# Designing a nanobody against VapC1

The starting design is a nanobody that rests all three CDR loops against a mostly helical face of VapC1, a ribonuclease from Mycobacterium tuberculosis.

Target: MDECVVDAAAVVDALAGKGASAIVLRGLLKESISNAPHLLDAEVGHALRRAVLSDEISEEQARAALDALPYLIDNRYPHSPRLIEYTWQLRHNVTFYDALYVALATALDVPLLTGDSRLAAAPGLPCEIKLVR

Starting nanobody: QVQLVESGGGLVQAGGSLRLSCAASRSNVEIAFMGWYRQAPGKQRELVADIVGARMTRYADSVKGRFTIARDNAKNTAYLQMNSLKPEDTAVYYCNANIRKGGFRELWGQGTQVTVSS

Nothing here is measured: the structures are predicted, and each change is judged from the computed interface. Numbering is sequential along each chain, with no antibody scheme.

At the center, the nanobody's Phe33 and Asp50 meet the target's Arg82 and Tyr86. CDR2 extends toward target Gln89 and Thr106, while CDR3 reaches target Glu3 and Tyr77. Each variant is made from, and compared with, the best design so far, called the template.

1. What does A32G + R100G do? Predicted binding is greatly reduced. In the template, Ala32 touches target Ala107, while Arg100 forms a salt bridge with target Glu3 and hydrogen bonds with Asn35 and Tyr77. Glycine removes both side chains and may loosen the loops, but the variant has no reliable pose to inspect.

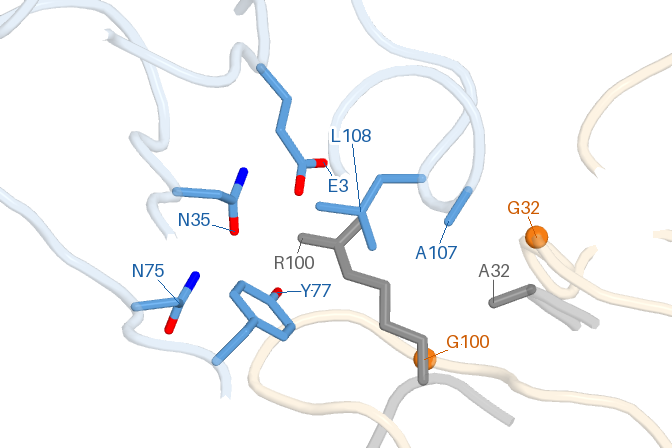
A32G + R100G, with old side chains in gray, new in orange, and target residues including Glu3, Tyr77 and Ala107 in blue. Here and below, any dashes link polar atoms that lie close in one sampled model; a bond that most other predictions lack is treated as absent in the text.

2. How does F33Y + N96Y fare? It is predicted to destabilize the complex severely, leaving its placement uncertain. Phe33 lies against target Arg82, Leu83, Tyr86 and Ala107, and the binder's Asn96 hydrogen-bonds to that arginine. Two larger side chains may crowd this spot.

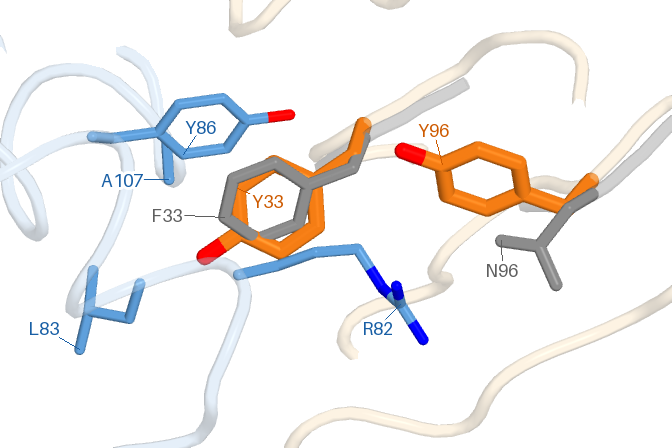
F33Y + N96Y beside target Arg82, Leu83, Tyr86 and Ala107.

3. What about N96W + F104M in CDR3? The pair is expected to hurt. Trp96 leans on target Arg82 without the asparagine's hydrogen bond. Met104 keeps the phenylalanine's contact with target Tyr77 but loses Leu104 and Leu108. CDR2 also gives up backbone hydrogen bonds to target Tyr86 and Gln89, suggesting a wider shift.

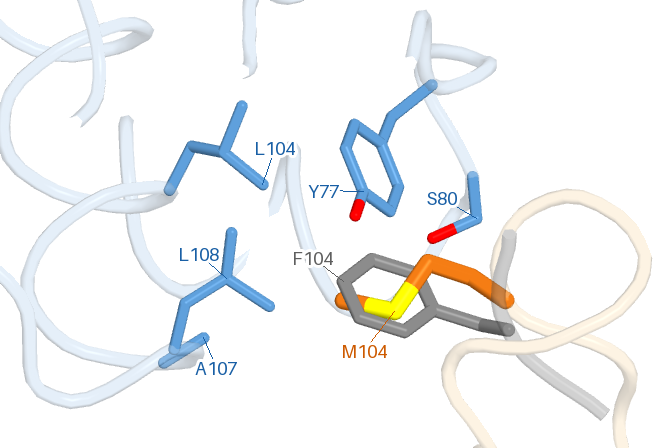
F104M near target Tyr77, Leu104 and Leu108.

4. What follows from F33I + I51V? Predicted binding is reduced. Ile33 still meets target Arg82 and Tyr86 but misses Leu83 and Ala107, and the binder's Asp50 loses its salt bridge to Arg82. Position 51 has little contact before or after, so the missing ring is the likelier cause, though it is not tested alone.

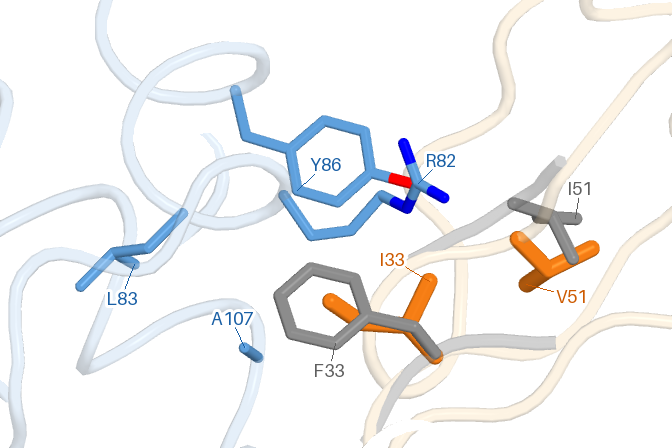
F33I + I51V with target Arg82, Leu83, Tyr86 and Ala107.

5. How does F33Y + R58T compare? It is expected to reduce affinity sharply, and no dependable pose emerges. Threonine cannot reproduce Arg58's salt bridge to target Glu85, while Tyr33 brings a hydroxyl into a partly hydrophobic site. Both Tyr33 variants fare badly, but each carries another change.

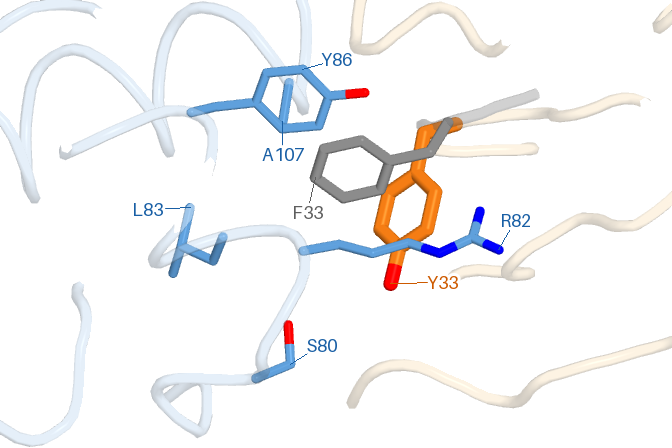
F33Y among target Arg82, Leu83, Tyr86 and Ala107.

6. What happens with V52S + R58G in CDR2? Predicted binding drops steeply, with no trustworthy arrangement of the chains. Val52 contacts target Tyr86, Thr106 and Ala107, and the binder's Arg58 lies along Glu85 and Tyr86. A polar serine and a glycine probably strip nonpolar cover from that tyrosine.

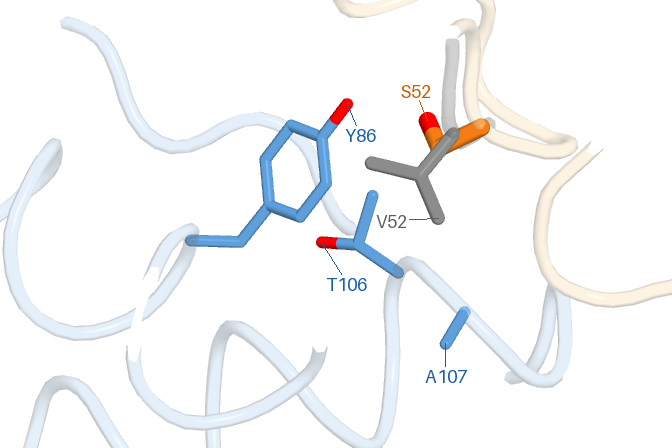
V52S overlaid on the template's pose, with target Tyr86, Thr106 and Ala107.

7. Where does R58I + N98A lead? Predicted binding is improved, and this variant becomes the template. Ile58 still rests on target Glu85 and Tyr86. It gives up the salt bridge but also removes a positive charge near target Arg82, plausibly a worthwhile trade. Binder position 98 only grazes Arg82 either way, and framework Tyr37 loses its hydrogen bond to it. The two changes' contributions cannot be separated.

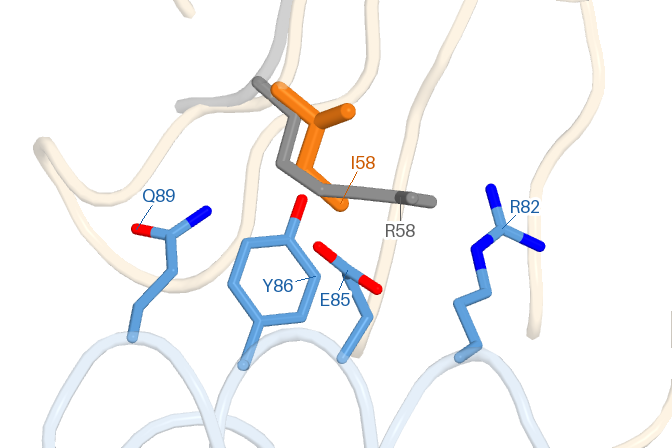
R58I beside target Arg82, Glu85, Tyr86 and Gln89.

8. What does I58T + R100Q do to this template? It is expected to hurt badly, and the nanobody cannot be placed with confidence. Threonine offers target Tyr86 less nonpolar surface than isoleucine, and neutral glutamine cannot form a salt bridge with target Glu3. Either could matter.

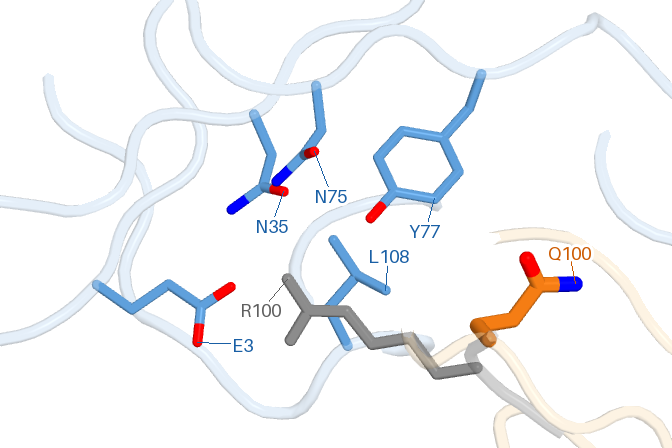
R100Q overlaid on the template's pose, near target Glu3, Asn35 and Tyr77.

9. And R100S + F104W? Predicted binding is essentially unchanged, so the template stays. Ser100 touches target Tyr77 but loses the arginine's polar bonds. Trp104 leaves target Leu108, reaches Pro78 and Leu83, and hydrogen-bonds to the Pro78 backbone. The larger ring may offset the loss of the arginine.

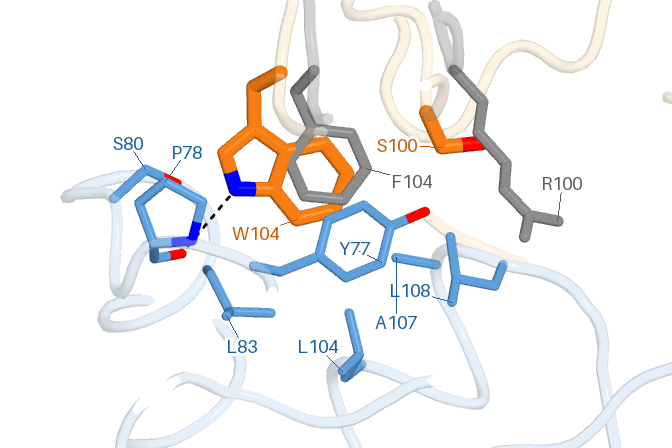
R100S + F104W with target Tyr77, Pro78, Leu83 and Leu104.

10. How does CDR1 respond to I31Y + A32N? The changes are predicted to destabilize the complex greatly. Ile31 only brushes target Ala107, while the binder's Ala32 sits directly against it. There may be no room for larger residues, though without a reliable pose this is conjecture.

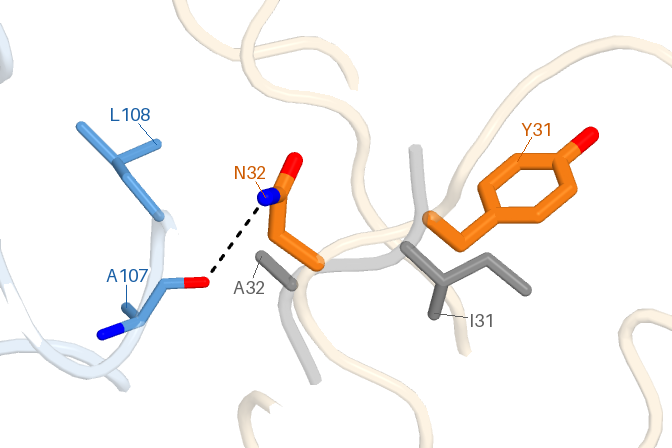
I31Y + A32N next to target Ala107 and Leu108.

11. What is the effect of D50V + R100Y? Expected affinity falls a long way, and the docking is uncertain. Valine cannot supply Asp50's salt bridge to target Arg82 or its side-chain hydrogen bond to Tyr86. Tyr100 likewise lacks the charge that pairs with target Glu3.

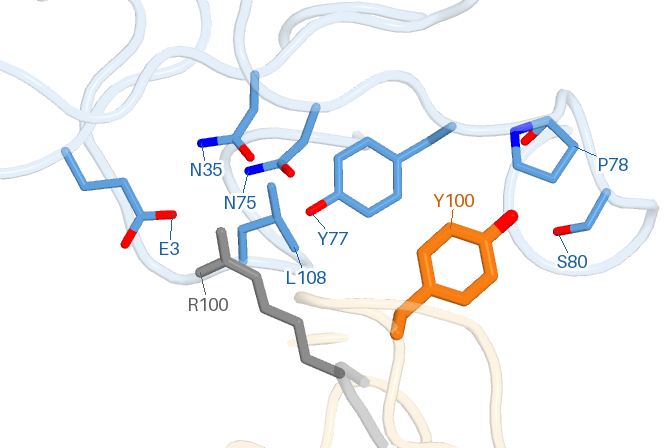
R100Y overlaid on the template's pose, near target Glu3, Asn35 and Tyr77.

12. What comes of G35S + D50N? Predicted binding is reduced. Ser35 gains a hydrogen bond to target Arg82, which glycine hardly reaches. Asn50 stays against target Tyr86 but loses the hydrogen bonds to it and the salt bridge to Arg82. A neutral hydrogen bond seems a poor substitute for the aspartate's network.

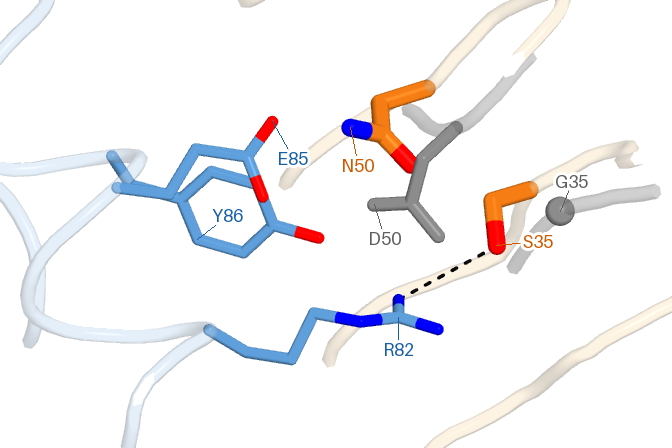
G35S + D50N with target Arg82, Glu85 and Tyr86.

13. How about M56Y + I58L? This pair is expected to reduce affinity. Met56 spans target Tyr86, Gln89, Leu90 and Pro126, whereas tyrosine meets only Thr106 and Pro126. Leu58 keeps target Tyr86 and swaps Glu85 for Gln89. Binder residues 50, 51 and 57 lose backbone hydrogen bonds, so the new shapes may unseat CDR2.

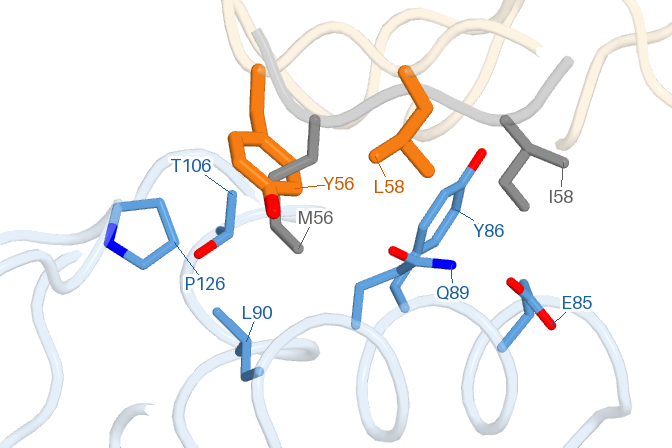
M56Y + I58L among target Glu85, Tyr86, Gln89, Thr106 and Pro126.

14. What does V52I + N96V bring? Predicted binding is greatly reduced. Ile52 touches the same target residues as valine, yet CDR2's backbone hydrogen bonds to target Tyr86 and Gln89 disappear, perhaps because the extra bulk props the loop away. Val96 also loses the hydrogen bond to target Arg82, which could matter as much.

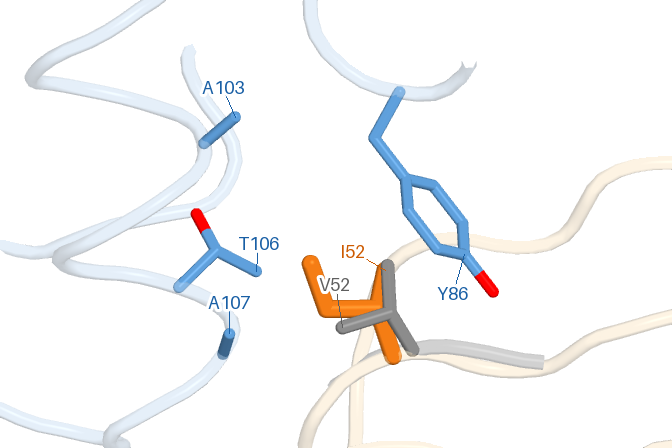
V52I beside target Tyr86, Ala103, Thr106 and Ala107.

15. How does V52A + A54N fare? It is expected to enhance affinity greatly, and becomes the template. Ala52 lets go of target Thr106, keeps Tyr86 and Ala107, and adds a backbone hydrogen bond to Tyr86. The binder's Arg55 and Met56 now contact Thr106, while its Phe104 trades target Leu104 and Leu108 for Pro78. Position 54 makes no lasting contact before or after. The smaller Ala52 may let CDR2 settle closer, though Asn54 could help shape the loop.

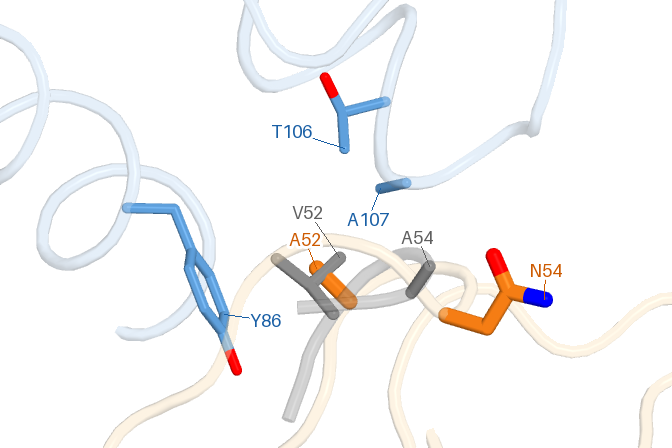
V52A + A54N with target Tyr86, Thr106 and Ala107.

16. What happens with M56V + A98Q? Predicted binding is about the same, and the template is kept. Val56 retains target Tyr86 and Thr106 and adds a backbone hydrogen bond to Tyr86, but loses Gln89, Leu90 and Pro126. Gln98, replacing an alanine with little contact, hydrogen-bonds to target Ser80, and the binder's Tyr37 regains its bond to target Arg82. Gains and losses appear to cancel.

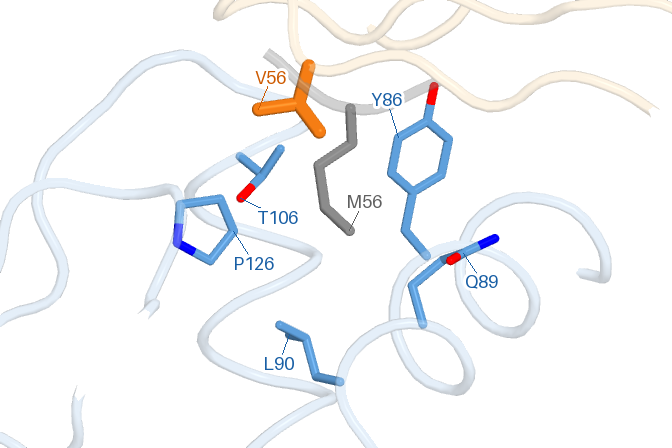
M56V near target Tyr86, Gln89, Leu90, Thr106 and Pro126.

The best design overall is variant 15, carrying V52A + A54N + R58I + N98A. Its interface is modelled with confidence, and predicted binding is greatly improved over the start.

Final nanobody: QVQLVESGGGLVQAGGSLRLSCAASRSNVEIAFMGWYRQAPGKQRELVADIAGNRMTIYADSVKGRFTIARDNAKNTAYLQMNSLKPEDTAVYYCNAAIRKGGFRELWGQGTQVTVSS

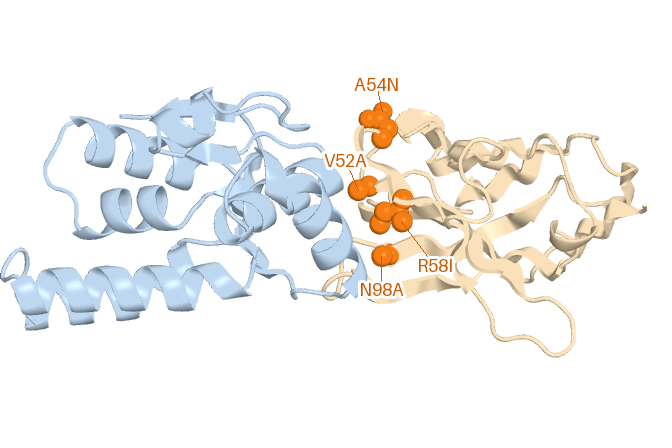
The final complex, with the target in pale blue, the nanobody in pale orange and the changed side chains as orange spheres.

The predictions favor a binder built around the target's Arg82 and Tyr86. On the nanobody, that means a negatively charged Asp50 bonding to both, a phenylalanine ring at 33, and a small hydrogen-bonding residue such as asparagine at 96. CDR2 does best with its backbone bonded to target Tyr86 and Gln89, with a small alanine at 52 and a nonpolar isoleucine at 58. These two arrive alongside Asn54 and Ala98, whose own roles are unresolved.

Binder positions 56, 98, 100 and 104 allow some variation when lost contacts are replaced by new ones. The predictions disfavor variants that neutralize Asp50, enlarge positions 31 to 33, put bulky or hydrophobic residues at 96, shorten 58 to threonine or glycine, or drop Arg100 with nothing in return. Since every change comes in a pair, these preferences are inferences about single positions.